The starting design is a 124-residue nanobody set against a mostly helical surface of a bacterial protein-tyrosine-phosphatase. All structures and binding outcomes here are computed predictions, not assay measurements. Residues are numbered sequentially along each chain, not by an antibody scheme.

Target: MKDFMKRFHILVVCTGNICRSPMAERMLQHFMPEHFKEIVTVSSAGTDALHGNQATAFAVQAMKLYGIDISDHRARRLNRSMVAEADLILAMEQYHLKIIRVMKLFAAGKAHLLNRFDNSRKPCGVPDPMGGGLDLYTESAKLIHNCLEGFYVYLEERIDA

Starting nanobody: QVQLVESGGGLVQAGGSLTLSCVASGRSVRDFAMGWFRQAPGKEREFVAAIRGAVGLTNYADSVKGRFTISRDDAKNTVYLQMNSLKPEETAVYYCAANEDGGLGVLEEFYDYWGQGTQVTVSS

In the binder's CDR2 loop, Arg52 forms a salt bridge with target Glu149, Leu57 rests against Leu148, Glu149 and Tyr152, and Asn59 reaches His30, Phe31 and Tyr66. In CDR3, Asp101 pairs with target Lys142, Leu104 lies against Phe31 and His145, and Val106, Leu107 and Phe110 gather around target Leu65. Substitutions always refer to the binder.

## Variant 1

Q: What does Gly105Ser do in CDR3?

A: It ranks higher than the start and is carried forward. Glycine only grazed target Leu65 and Tyr66. Serine sits against Leu65 and hydrogen-bonds to its backbone, plausibly steadying the loop. Binder Arg52 and Val55 also gain hydrogen bonds, to target Asn146 and Glu149 respectively.

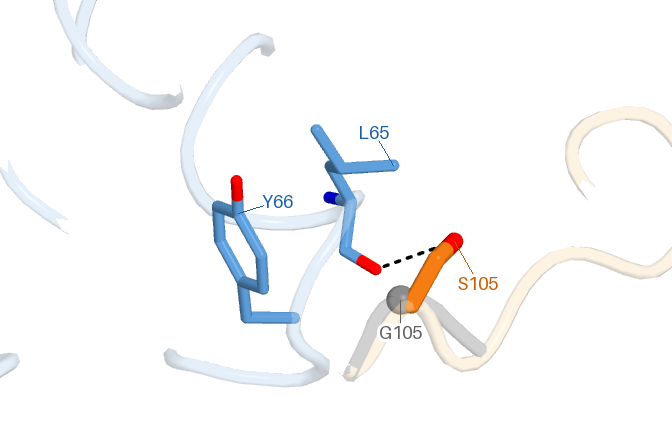
Gly105Ser beside Leu65 and Tyr66, with the old side chain gray, the new one orange and target residues blue. The close-ups each come from a single predicted structure, whose polar contacts are dashed; the text goes by what most predictions agree on, which may be fewer bonds.

## Variant 2

Q: How does Thr58Gly + Leu104Phe + Leu107Gln fare?

A: It ranks far lower than the best design so far, with no reliable binding pose. Thr58 had brushed target Phe31, Leu104 lay against Phe31 and His145, and Leu107 against Leu65. Crowding by phenylalanine or lost hydrophobic contact could be responsible.

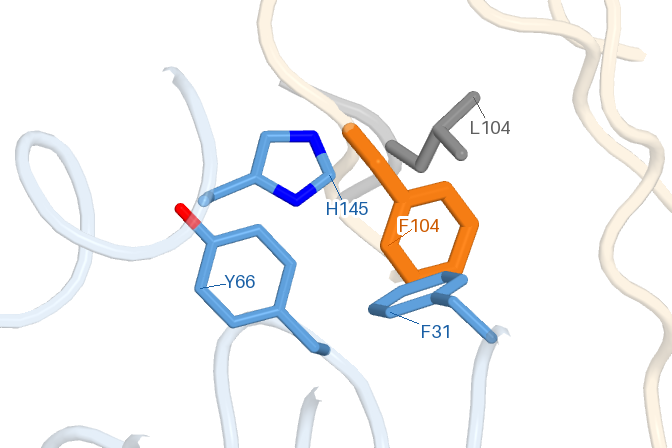
Leu104Phe, overlaid on the earlier design's pose, with target Phe31, Tyr66 and His145.

## Variant 3

Q: What follows from Asn59Thr + Gly103Ile?

A: A weaker binder is expected. Threonine keeps the contacts with target His30 and Phe31 but loses the hydrogen bond to Tyr66's backbone, perhaps being too short. Isoleucine adds contact with Leu65, Tyr66, Lys142 and His145. Neither substitution can be blamed separately.

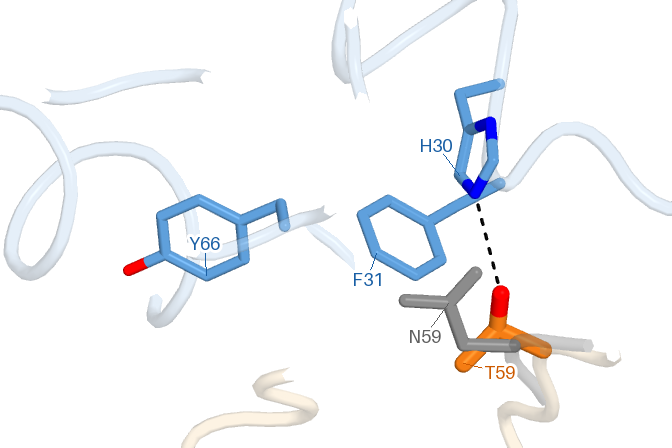
Asn59Thr with target His30, Phe31 and Tyr66.

## Variant 4

Q: Does Ala54Arg in CDR2 change anything?

A: It is predicted to be tolerated, ranking about level, and is not adopted. Both residues hydrogen-bond to target Glu149 through their backbone, and arginine's charge finds no salt bridge.

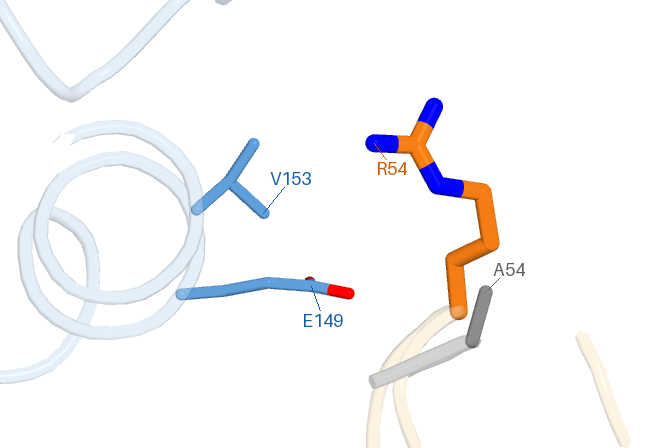
Ala54Arg with target Glu149 and Val153.

## Variant 5

Q: What about Leu57Ile + Asn59Leu + Leu107Ser?

A: The set is predicted to be severely damaging, and the complex cannot be modelled with confidence. Leucine cannot make Asn59's side-chain hydrogen bonds, isoleucine branches differently beside target Tyr152, and serine offers Leu65 little hydrophobic surface. Any of these might matter.

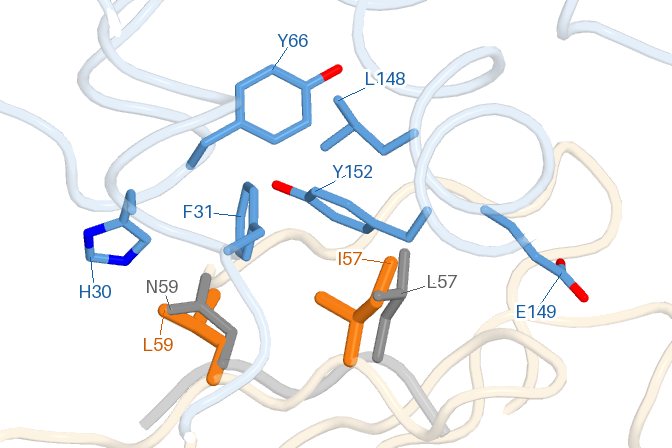
Leu57Ile + Asn59Leu with target His30, Phe31, Tyr66, Leu148, Glu149 and Tyr152.

## Variant 6

Q: Where does Leu57Pro + Phe110Lys rank?

A: Far lower. Proline trades target Leu148 and Tyr152 for Phe31, while binder residues 54 and 55 lose their backbone bonds to Glu149, suggesting a distorted CDR2. Lysine hardly reaches target Leu65 and gives up phenylalanine's contact with Lys142, whose charge it shares.

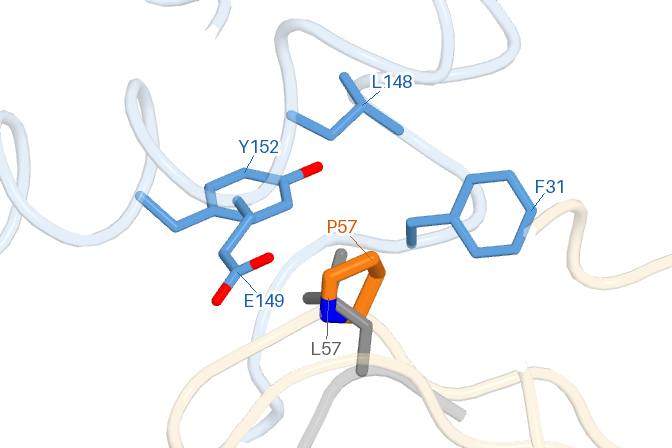
Leu57Pro with target Phe31, Leu148, Glu149 and Tyr152.

## Variant 7

Q: What happens with Ala54Arg + Ser105Asn?

A: The pair is predicted to be advantageous, and both are kept. Arg54 retains the backbone bond to target Glu149, and Asn105 the bond to Leu65's backbone. Binder Asp101 settles against Lys142 while Leu107 loosens from Leu65. Since Ala54Arg alone was neutral, asparagine or the pairing probably supplies the gain.

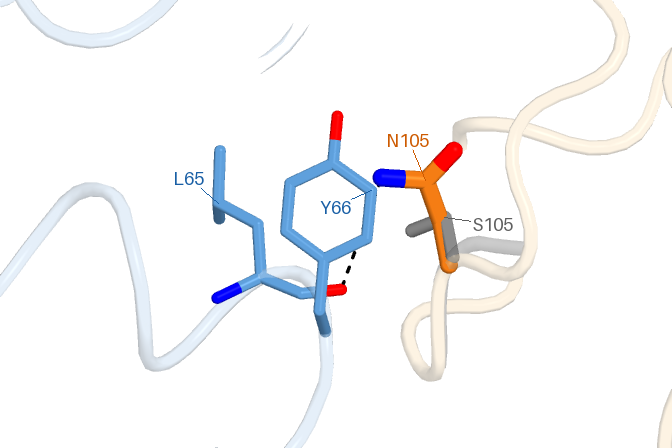
Ser105Asn with target Leu65 and Tyr66.

## Variant 8

Q: What is the effect of Gly103Leu in CDR3?

A: A much weaker binder is expected. Where glycine skimmed target His145, leucine presses against it and Lys142. Binder Arg52 regains a salt bridge to Glu149, but Asp101 loses its own to Lys142. In this version of the loop, the added bulk may displace that charge pair.

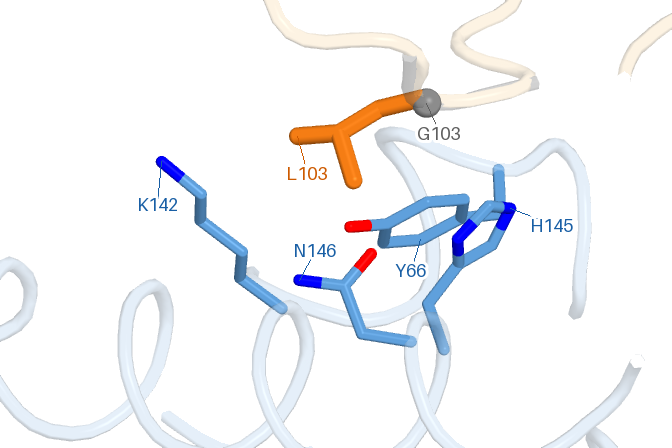
Gly103Leu with target Tyr66, Lys142, His145 and Asn146.

## Variant 9

Q: How does Arg52Val + Val55Leu + Gly103Leu compare?

A: It ranks far below the best design so far. Leu55 extends to target Tyr152 and Val153, but Val52 loses arginine's light contact with His145, Asn146 and Glu149. With Leu103 present, the Asp101 salt bridge disappears again, and binder Leu104 no longer rests against His145.

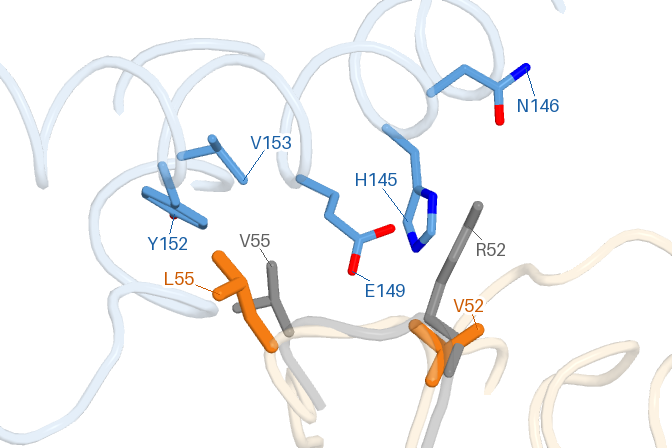
Arg52Val + Val55Leu with target His145, Asn146, Glu149, Tyr152 and Val153.

## Variant 10

Q: What comes of Gly53Ser + Asp101Glu?

A: The prediction is heavy damage. Serine gains a hydrogen bond to target Glu149, but binder Arg54 and Val55 lose their backbone bonds to it, so the turn may need glycine. Glu101 keeps the salt bridge to Lys142 with less close contact, and could also contribute.

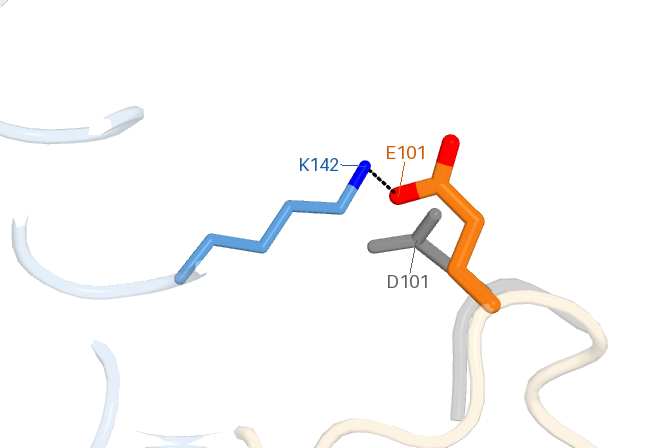
Asp101Glu with target Lys142.

## Variant 11

Q: And Arg52Val + Val55Leu + Asn99Asp?

A: This ranks far lower, and its placement on the target is uncertain. Asn99 had no consistent target contact. Removing Arg52 and adding aspartate makes the binder more negative, which may be unfavorable near target Glu149.

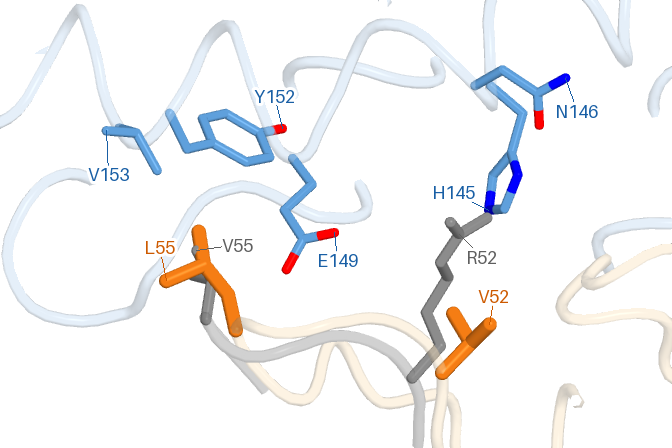
Arg52Val + Val55Leu with target His145, Asn146, Glu149, Tyr152 and Val153.

## Variant 12

Q: What does Leu107Pro do in CDR3?

A: It is predicted to be highly damaging, leaving no dependable pose. Leu107 only brushed target Leu65 by now, so lost contact explains little. Proline more likely disturbs the backbone next to binder Val106, which hydrogen-bonds to Leu65.

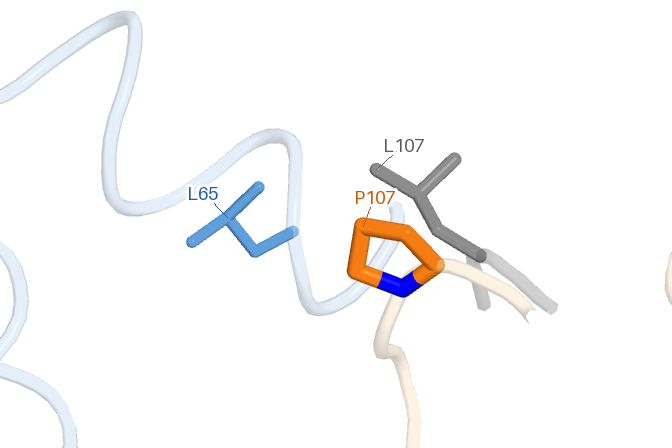
Leu107Pro, overlaid on the earlier design's pose, with target Leu65.

## Variant 13

Q: How does Leu57Ile + Asp101Pro + Gly102Gln rank?

A: Much lower, again without a trustworthy pose. Proline removes the charge that paired with target Lys142, glutamine adds bulk near His145, and isoleucine reshapes the side chain facing Tyr152. Their effects cannot be separated.

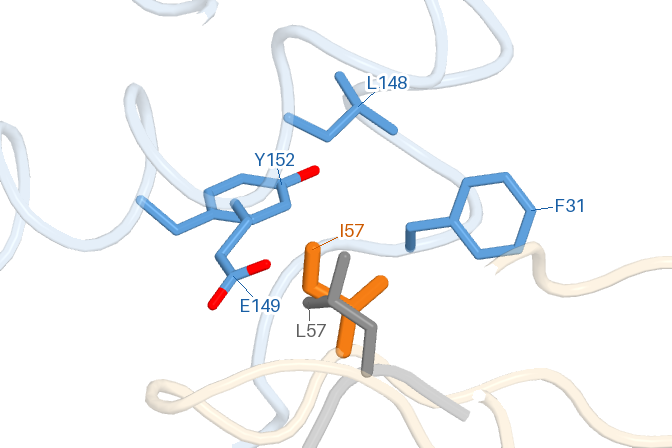
Leu57Ile with target Phe31, Leu148, Glu149 and Tyr152.

## Variant 14

Q: What results from Val55Leu + Gly103Leu + Asn105Leu?

A: A stronger binder is expected, and all three are carried forward. Leu55 adds target Val153, Leu103 lies against Lys142 and His145, and Leu105 exchanges a hydrogen bond for hydrophobic contact with Leu65 and Tyr66. Binder Arg52 regains its Glu149 salt bridge, while Leu57, Asp101 and Leu104 each shed some contact. Gly103Leu was damaging alone, so its effect appears to depend on the accompanying substitutions.

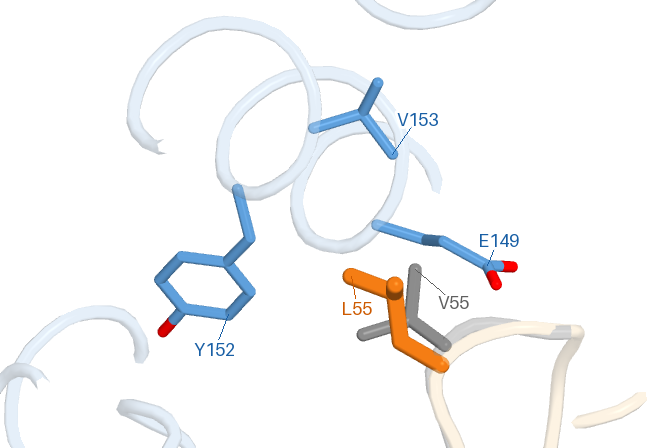
Val55Leu with target Glu149, Tyr152 and Val153.

## Variant 15

Q: How does Leu57Phe in CDR2 fare?

A: It ranks far lower. The ring keeps target Glu149 and Tyr152 and adds Leu148, and binder Arg52 meets His145, but Leu55 loses Val153. The larger side chain may shift the loop.

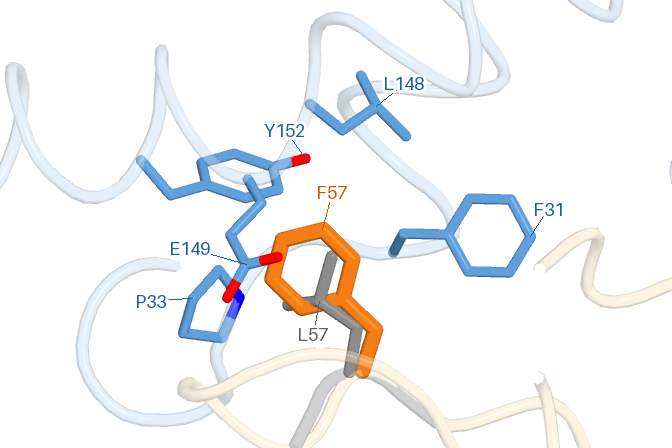
Leu57Phe with target Phe31, Pro33, Leu148, Glu149 and Tyr152.

## Variant 16

Q: What about Arg54Lys + Leu105Phe?

A: The expected result is a much weaker binder. Lysine keeps the backbone bond to target Glu149, and phenylalanine meets Leu65 and Tyr66 as leucine did. These unchanged contacts do not explain the drop.

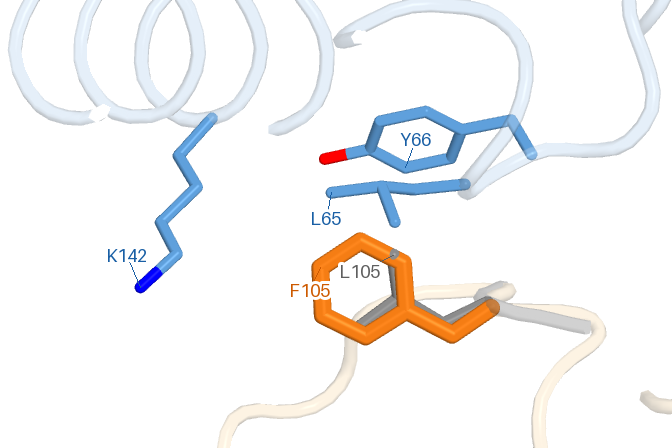
Leu105Phe with target Leu65, Tyr66 and Lys142.

## Variant 17

Q: What does Val106Ser do in CDR3?

A: It is predicted to be very damaging. Serine keeps the backbone bond to target Leu65 and adds hydrogen bonds to the backbones of Leu65 and Gly67, while binder Leu107 moves onto Leu65. Valine's snug fit against Tyr66 and Gly67 is lost, and apparently matters more.

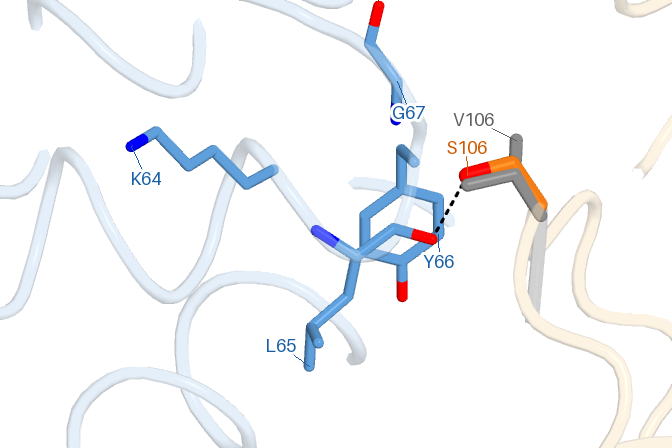
Val106Ser with target Lys64, Leu65, Tyr66 and Gly67.

## The resulting design

The overall best is variant 14, carrying Ala54Arg + Val55Leu + Gly103Leu + Gly105Leu. It ranks far higher than the start, and its interface is predicted with confidence.

Final nanobody: QVQLVESGGGLVQAGGSLTLSCVASGRSVRDFAMGWFRQAPGKEREFVAAIRGRLGLTNYADSVKGRFTISRDDAKNTVYLQMNSLKPEETAVYYCAANEDGLLLVLEEFYDYWGQGTQVTVSS

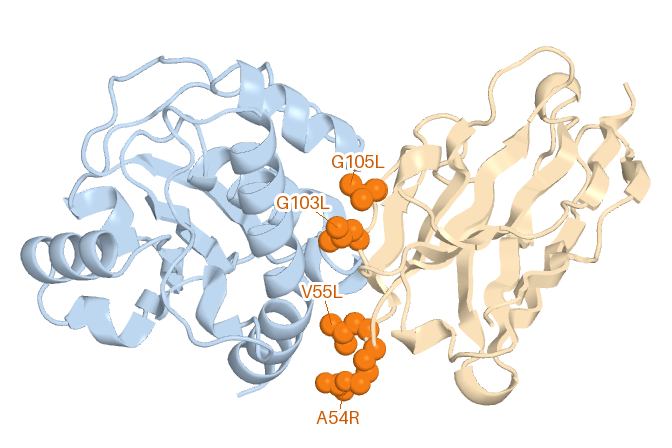
The final complex, with the target pale blue, the binder pale orange and side chains that differ from the start as orange spheres.

## What this target wants

In CDR2, the predictions favor surrounding target Glu149 with a positive Arg52 and backbone hydrogen bonds from positions 54 and 55. Leucines at 55 and 57 cover target Val153 and Tyr152, while polar Asn59 links to His30 and Tyr66's backbone.

In CDR3, they favor aliphatic side chains: Leu103 against target Lys142 and His145, Leu104 against Phe31, and Leu105 and Val106 over Leu65 to Gly67, with Phe110 also meeting Leu65. Position 105 accepts serine or asparagine too, and leucine at 103 is favored only alongside Leu55 and Leu105.

The clearest things to avoid are phenylalanine at 57, serine at 106 and proline at 107. Replacing Arg52, Gly53, Asn59 or Asp101 also looks risky, though these were only changed in combinations. Added contacts are not favored when they come at the cost of Glu149's backbone partners or the fit of Val106.